Mutating a minibinder against thiamine biosynthesis oxidoreductase ThiO

The target is thiamine biosynthesis oxidoreductase ThiO from Actinomycetes, possibly a single domain of it.

Target sequence: MSSLSDVDAHTVVIANGIDAPALWPGLPIRPVKGEVLRLRWRPGCMPLPQRVIRARVRGRQVYLVPRSDGVVVGATQYEHGRDTAPVVSGVRDLLDDACTVLPALGEYELAECEAGLRPMTPDNLPLVQRLDSRTLVAAGHGRSGFLLAPWTAEQIVSELVSVGAAS

Starting binder sequence: EKHIMDLEIYGAGYEPESNGIVLRFKPGARLRIWVKESDQRFIIPLKSDAKVVLEDNIIVIAYDDGNIRVIEMWTEGDEVWVEIEDYN

The predicted pose of the binder on its target:
Amino acid sequence: MSSLSDVDAHTVVIANGIDAPALWPGLPIRPVKGEVLRLRWRPGCMPLPQRVIRARVRGRQVYLVPRSDGVVVGATQYEHGRDTAPVVSGVRDLLDDACTVLPALGEYELAECEAGLRPMTPDNLPLVQRLDSRTLVAAGHGRSGFLLAPWTAEQIVSELVSVGAAS
Amino acid sequence: EKHIMDLEIYGAGYEPESNGIVLRFKPGARLRIWVKESDQRFIIPLKSDAKVVLEDNIIVIAYDDGNIRVIEMWTEGDEVWVEIEDYN
Repeated sequence: MSSLSDVDAHTVVIANGIDAPALWPGLPIRPVKGEVLRLRWRPGCMPLPQRVIRARVRGRQVYLVPRSDGVVVGATQYEHGRDTAPVVSGVRDLLDDACTVLPALGEYELAECEAGLRPMTPDNLPLVQRLDSRTLVAAGHGRSGFLLAPWTAEQIVSELVSVGAAS
Repeated sequence: EKHIMDLEIYGAGYEPESNGIVLRFKPGARLRIWVKESDQRFIIPLKSDAKVVLEDNIIVIAYDDGNIRVIEMWTEGDEVWVEIEDYN
């Protein structure tokens, strides 16, 4: 689907992330690049952390998420268009910060470096609003999308009820 | 909200002198921190002589070269939160 004019529904919810401005120009949703590292445990390494660890190390935020075979370290945050290349400075900073919190990670394998794009708004909160009589948007969750999804659903339901009242 | 948590510190190569105020470690010792509420452990190698002060959920590591690291730890739900600041 490349245009809203191709949709034959009573109500349309735009929820396609960083691509939402292509469907409704002018939406203040921008791509934000985040770099993530996957560190793999190796025989002889200290055990994985048992909990998710969220840290701020000399002003930089980092999270350490245990997985079955390693630790996920993330994330950097850059506003550099749609570039998805992991860059040396971001990887360096994530490694430095992770090893400051858990020095034993220095012996883990650096298995993957990757980056993804997150939809962000100017206030870094999800954009949930009515665009016209039949169109809603729900986008811009950024890195908080998992935590904010219930709130977003509640806002969409509230807007649908308001339309029904047709004031 | 932050929860006050128990911290337990061991000196792997040296028993710290403890009256609840200041702990002193030799070079090569490892500061072992146990966040009991979450059962999460941290092991921090001490690069040089260090004095360690514990107060509630705050750990201050003062090295003999003048570097100071302040670590605050707490638990929120199932996650452990850590804040680290360095001073020279």

Every structure and binding effect described here is predicted by computation, not measured.

1. Q: In the starting binder, the first baseline, Ile84 makes backbone hydrogen bonds with target Arg56 and Arg58 and packs against Val57, Thr100 and Val101. What does the mutation Ile84Trp do? A: It brings a large predicted loss. No reliable bound structure emerges, probably because tryptophan is too bulky for this space.

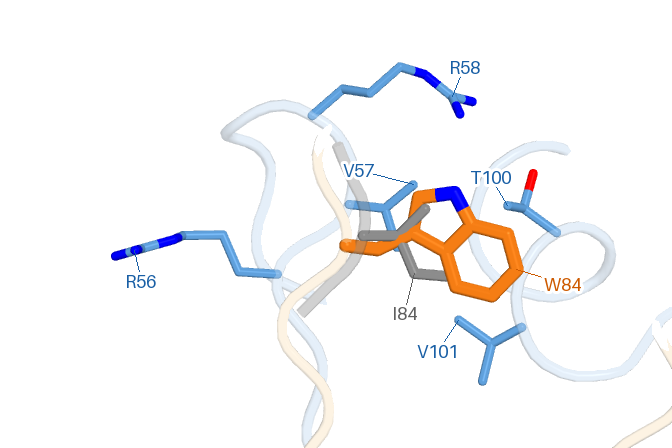
Ile84Trp near target Arg56, Val57, Arg58, Thr100 and Val101, with the old side chain gray, the new one orange and target residues blue. Dashes in these pictures mark polar contacts in a single prediction; the discussion ignores those that don't recur across predictions.

2. Q: Binder Glu17 lies on a strand and has no lasting contact with the target. How does Glu17Val fare? A: It is predicted to bind better and becomes the baseline. Valine makes no lasting contact either, so the interface offers no direct explanation. Its preference for strands may steady the binder's fold.

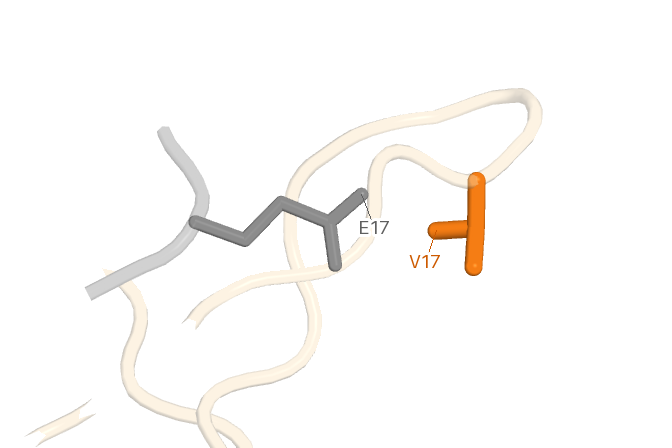
Glu17Val, with the old binder overlaid on the new pose and no target residue close enough to draw.

3. Q: Binder Gln40 packs against target Pro49 and Ile53 and hydrogen-bonds to the backbone of Gln50 and Arg51. What follows from Gln40Glu? A: The modelled interface deteriorates. Glutamate keeps both hydrogen bonds but packs against Gln50 instead, and binder Ser38 loses its backbone hydrogen bond to target Arg51. In this setting, the charge may unsettle the neighboring loop.

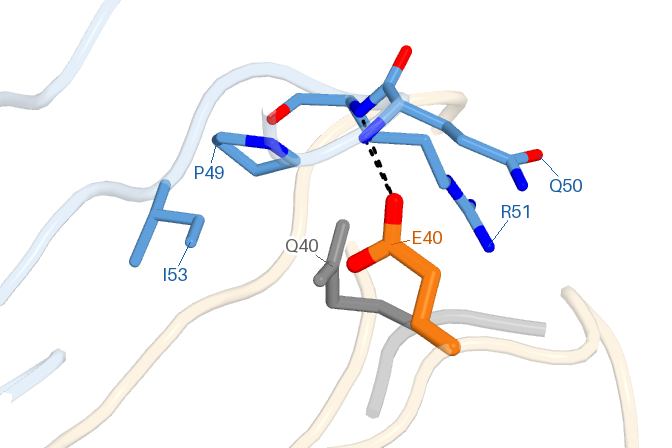
Gln40Glu beside target Pro49, Gln50, Arg51 and Ile53.

4. Q: Binder Val82 pairs its backbone with target Arg54 and Arg56 and rests against Ala55. What is the effect of Val82Ile? A: The calculation strongly disfavors it. The pairing survives, but isoleucine leans on target Ile53, while binder Gln40 loses that contact and both Ser38 and Gln40 lose hydrogen bonds to target Arg51. The extra carbon seems to crowd a tight site.

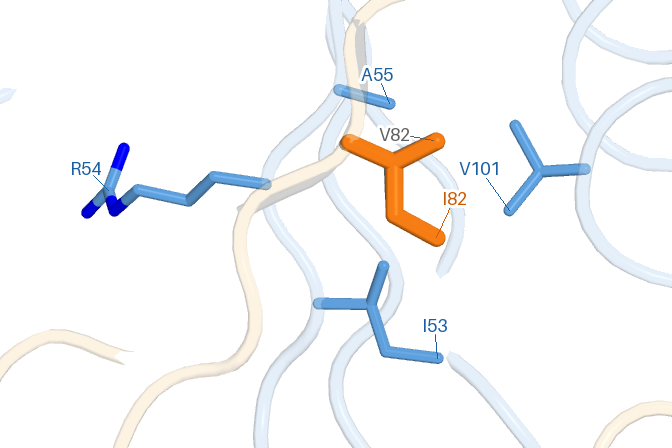
Val82Ile among target Ile53, Arg54, Ala55 and Val101.

5. Q: Binder Arg32, on a strand, makes no sustained target contact. What happens with Arg32Glu? A: The predicted loss is large. Glutamate also stays clear of the target, yet binder Gln40 loses its hydrogen bond to target Arg51. The charge reversal may act through the binder's own structure, though the contacts do not establish this.

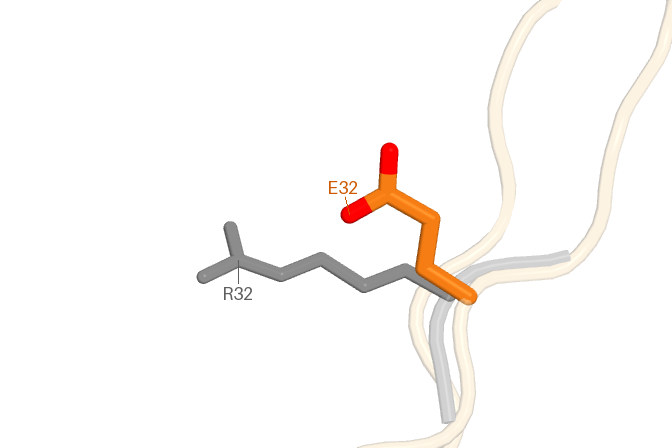
Arg32Glu, with no target residue close enough to draw.

6. Q: Ser38, in a binder loop, packs against target Arg51 and forms a backbone hydrogen bond to it. How does Ser38Leu compare? A: It is predicted to bind worse. Leucine only grazes Arg51 and the hydrogen bond disappears, suggesting that with its present neighbors it shifts the loop.

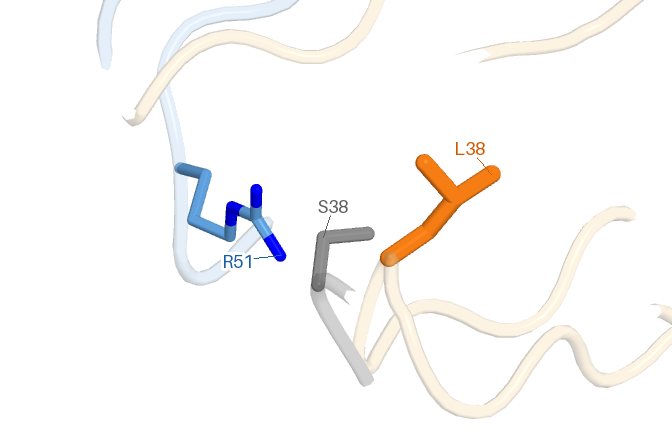
Ser38Leu next to target Arg51.

7. Q: Binder Pro45 packs on target Pro103, Val80 and Val82 pair with the target backbone at Val52, Arg54 and Arg56, and Glu83 forms a salt bridge with Arg56. What does Pro45Val + Val80Ser + Val82Pro + Glu83Asp give? A: The result is a large predicted loss, with no dependable bound structure. Proline lacks the backbone NH needed for strand pairing, making Val82Pro a plausible cause, but no mutation is isolated.

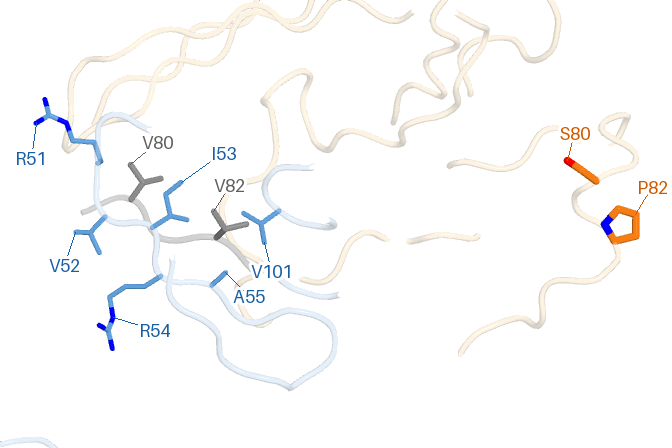
Val82Pro and Val80Ser overlaid on the earlier pose, near target Arg51 through Ala55 and Val101.

8. Q: Binder Gln40 and Val82 contact the target as before, Ile43 brushes target Met46 and Pro103, and Glu79 forms a salt bridge with target Arg54. What about Gln40Tyr + Ile43Met + Glu79Lys + Val82Ala? A: The combination is heavily disfavored by the calculation, which cannot place the binder with confidence. Lysine could repel Arg54, tyrosine could crowd its site and alanine could leave a gap, but these effects cannot be separated.

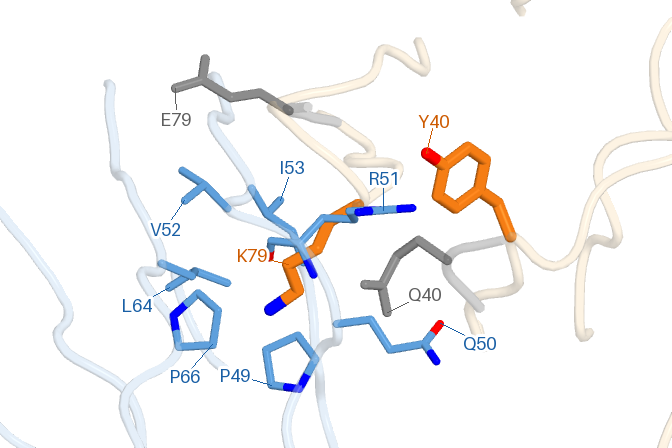
Gln40Tyr and Glu79Lys overlaid on the earlier pose, near target Pro49 through Ile53, Leu64 and Pro66.

9. Q: Binder Asp39 only skims target Gln50. Does Asp39Gln matter? A: The prediction is essentially unchanged, and the baseline stays. Glutamine skims the same residue, so the charge here appears to count for little.

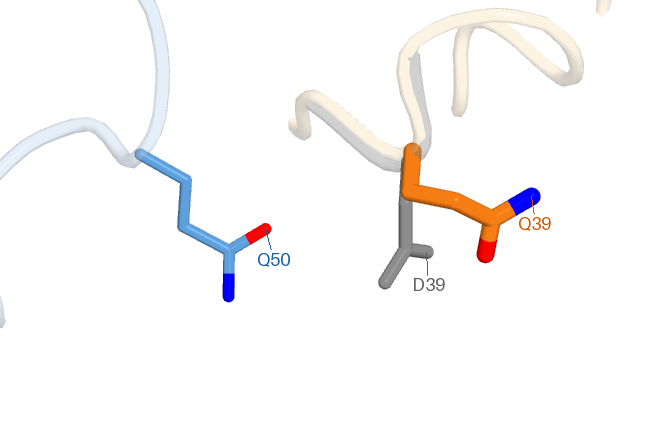
Asp39Gln beside target Gln50.

10. Q: In the baseline, binder Glu85 lightly touches target Arg58 and Gly59. What does Glu85Lys do? A: It yields a predicted gain and joins Val17 in the baseline. Lysine has no persistent target contact, so the contacts leave this unexplained. Charge matching alone would have suggested glutamate near an arginine.

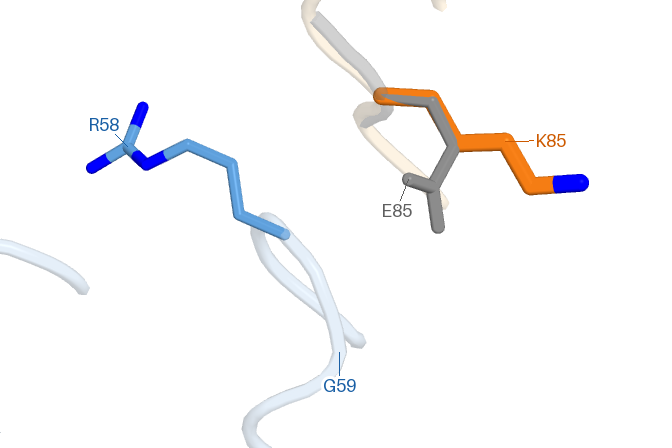
Glu85Lys near target Arg58 and Gly59.

11. Q: Binder Ile44 has glancing contact with target Thr100 and Val101. How does Ile44Leu fare? A: The calculation rates it about level, and it is not kept. Leucine packs against target Pro103, apparently trading one modest hydrophobic contact for another.

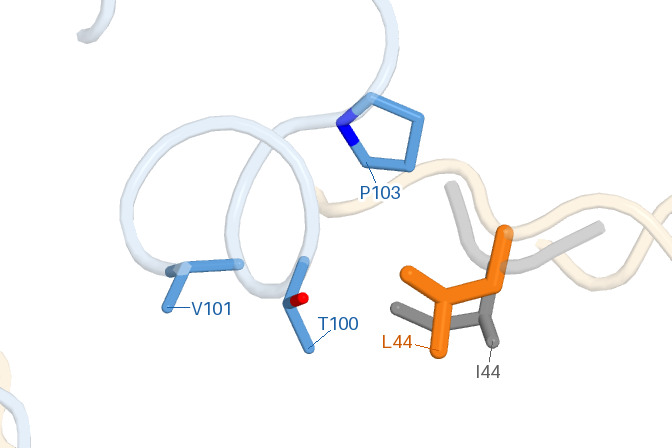
Ile44Leu near target Thr100, Val101 and Pro103.

12. Q: Binder Gln40 still packs on target Pro49 and Ile53 and bonds to Gln50 and Arg51. What does Gln40Glu do with Lys85 present? A: The modelled interface deteriorates sharply. Glutamate keeps the hydrogen bonds and packs on Pro49 and Gln50, but leaves Ile53. Binder Ser38 again loses its bond to target Arg51, and binder Phe42 loses target Val101, suggesting a disturbance that spreads along the strand.

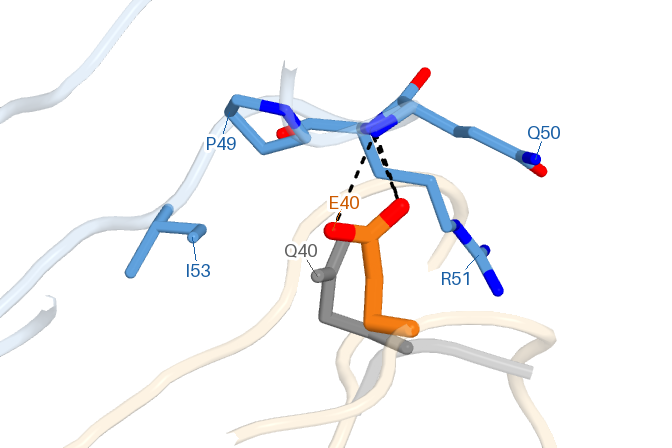
Gln40Glu in the Lys85 binder, beside target Pro49, Gln50, Arg51 and Ile53.

13. Q: Binder Ile84 pairs with target Arg56 and Arg58 and now packs on Thr100 and Val101. What is the outcome of Ile84Tyr? A: It is predicted to bind much worse. Tyrosine keeps these contacts, adds target Val57 and hydrogen-bonds to the Thr100 backbone, but binder Val82 lifts off target Ala55. As with tryptophan, aromatic bulk probably costs more than added contacts repay.

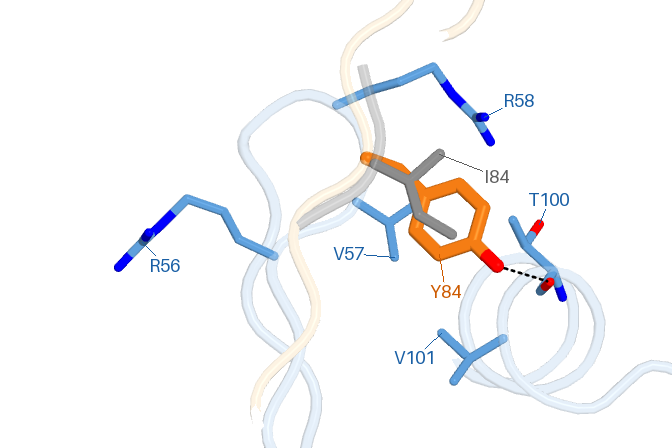
Ile84Tyr among target Arg56, Val57, Arg58, Thr100 and Val101.

14. Q: Binder Ser38 still packs on and hydrogen-bonds to target Arg51. What comes of Ser38Val? A: There is no clear predicted change, so serine stays. Valine preserves both interactions, although binder Val80 stops packing on Arg51. The backbone bond seems to matter more than serine's hydroxyl.

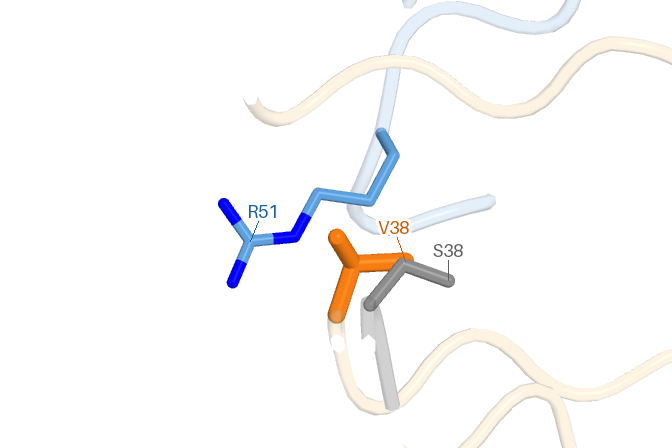
Ser38Val next to target Arg51.

15. Q: Binder Ser38, Gln40 and Val80 all contact target Arg51, Val80 also pairs with Val52 and Arg54, and binder Lys85 has no lasting contact. What does Ser38Leu + Gln40Glu + Val80Ile + Lys85Glu do? A: The modelled interface improves, making this the baseline. Leu38 now keeps the backbone bond to Arg51, Glu40 retains its hydrogen bonds and packs on Pro49 and Arg51, and Ile80 preserves valine's contacts. Glu85 again brushes target Arg58 and Gly59. Ser38Leu and Gln40Glu were each disfavored alone, and Lys85Glu undoes a gain, so the residues around Arg51 may fit cooperatively. Val80Ile is never tested alone and cannot be given the credit.

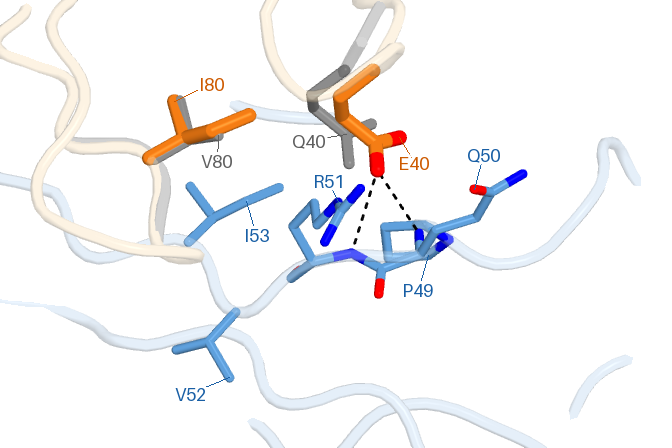
Gln40Glu and Val80Ile beside target Pro49 through Ile53.

16. Q: Binder Arg41 grazes target Leu102, Phe42 packs on Ile53, Val101 and Leu102, and Glu79 and Asp86 form salt bridges with Arg54 and Arg58, respectively. How does Arg41Gln + Phe42Val + Glu79Lys + Asp86Glu fare? A: It suffers a large predicted loss, leaving no trustworthy bound structure. Shrinking the hydrophobic anchor and facing Arg54 with a positive charge are likely contributors, though neither is isolated.

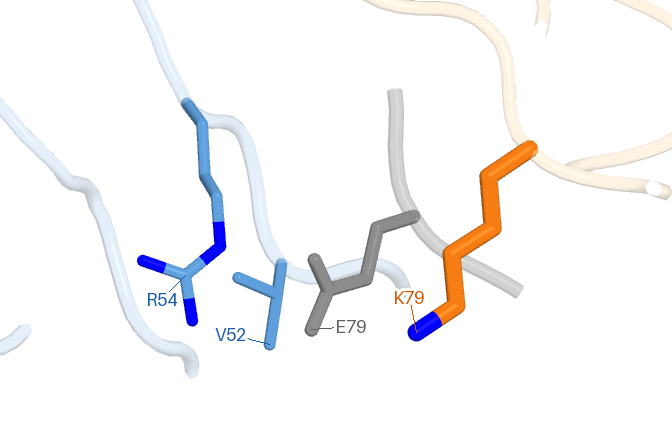
Glu79Lys overlaid on the earlier pose, near target Val52 and Arg54.

The best design comes from step 15. It carries Glu17Val + Ser38Leu + Gln40Glu + Val80Ile and is predicted to bind far better than the start, with a confidently modelled interface.

Final binder sequence: EKHIMDLEIYGAGYEPVSNGIVLRFKPGARLRIWVKELDERFIIPLKSDAKVVLEDNIIVIAYDDGNIRVIEMWTEGDEIWVEIEDYN

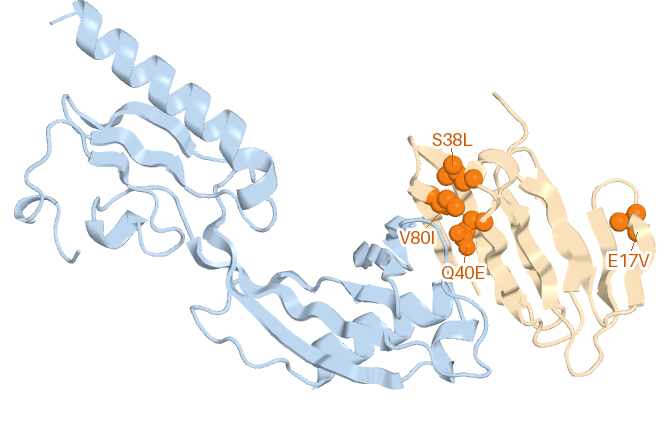
The final complex, with the target pale blue, the binder pale orange and side chains that differ from the start as orange spheres.

The predictions favor a binder strand that pairs, through positions 80, 82 and 84, with the target backbone from Val52 to Arg58. Compact branched side chains suit it: valine or isoleucine at 80, valine at 82 and isoleucine at 84. Binder Phe42 covers the target's hydrophobic Ile53, Val101 and Leu102, and Pro45 rests on target Pro103. Binder Asp78, Glu79 and Asp86 form salt bridges with target Arg51, Arg54 and Arg58, respectively, although their individual worth is untested.

Around target Arg51, the calculation favors keeping the hydrogen bonds from binder positions 38 and 40, using serine or valine with Gln40, or Leu38 with Glu40 in the step 15 combination. Away from the interface, it prefers Val17 and Arg32 to glutamate. It disfavors aromatic rings at 84, isoleucine at 82, and Leu38 or Glu40 introduced alone. Proline in the pairing strand, lysine at 79 and valine at 42 are also suspect, on evidence from combined mutations only.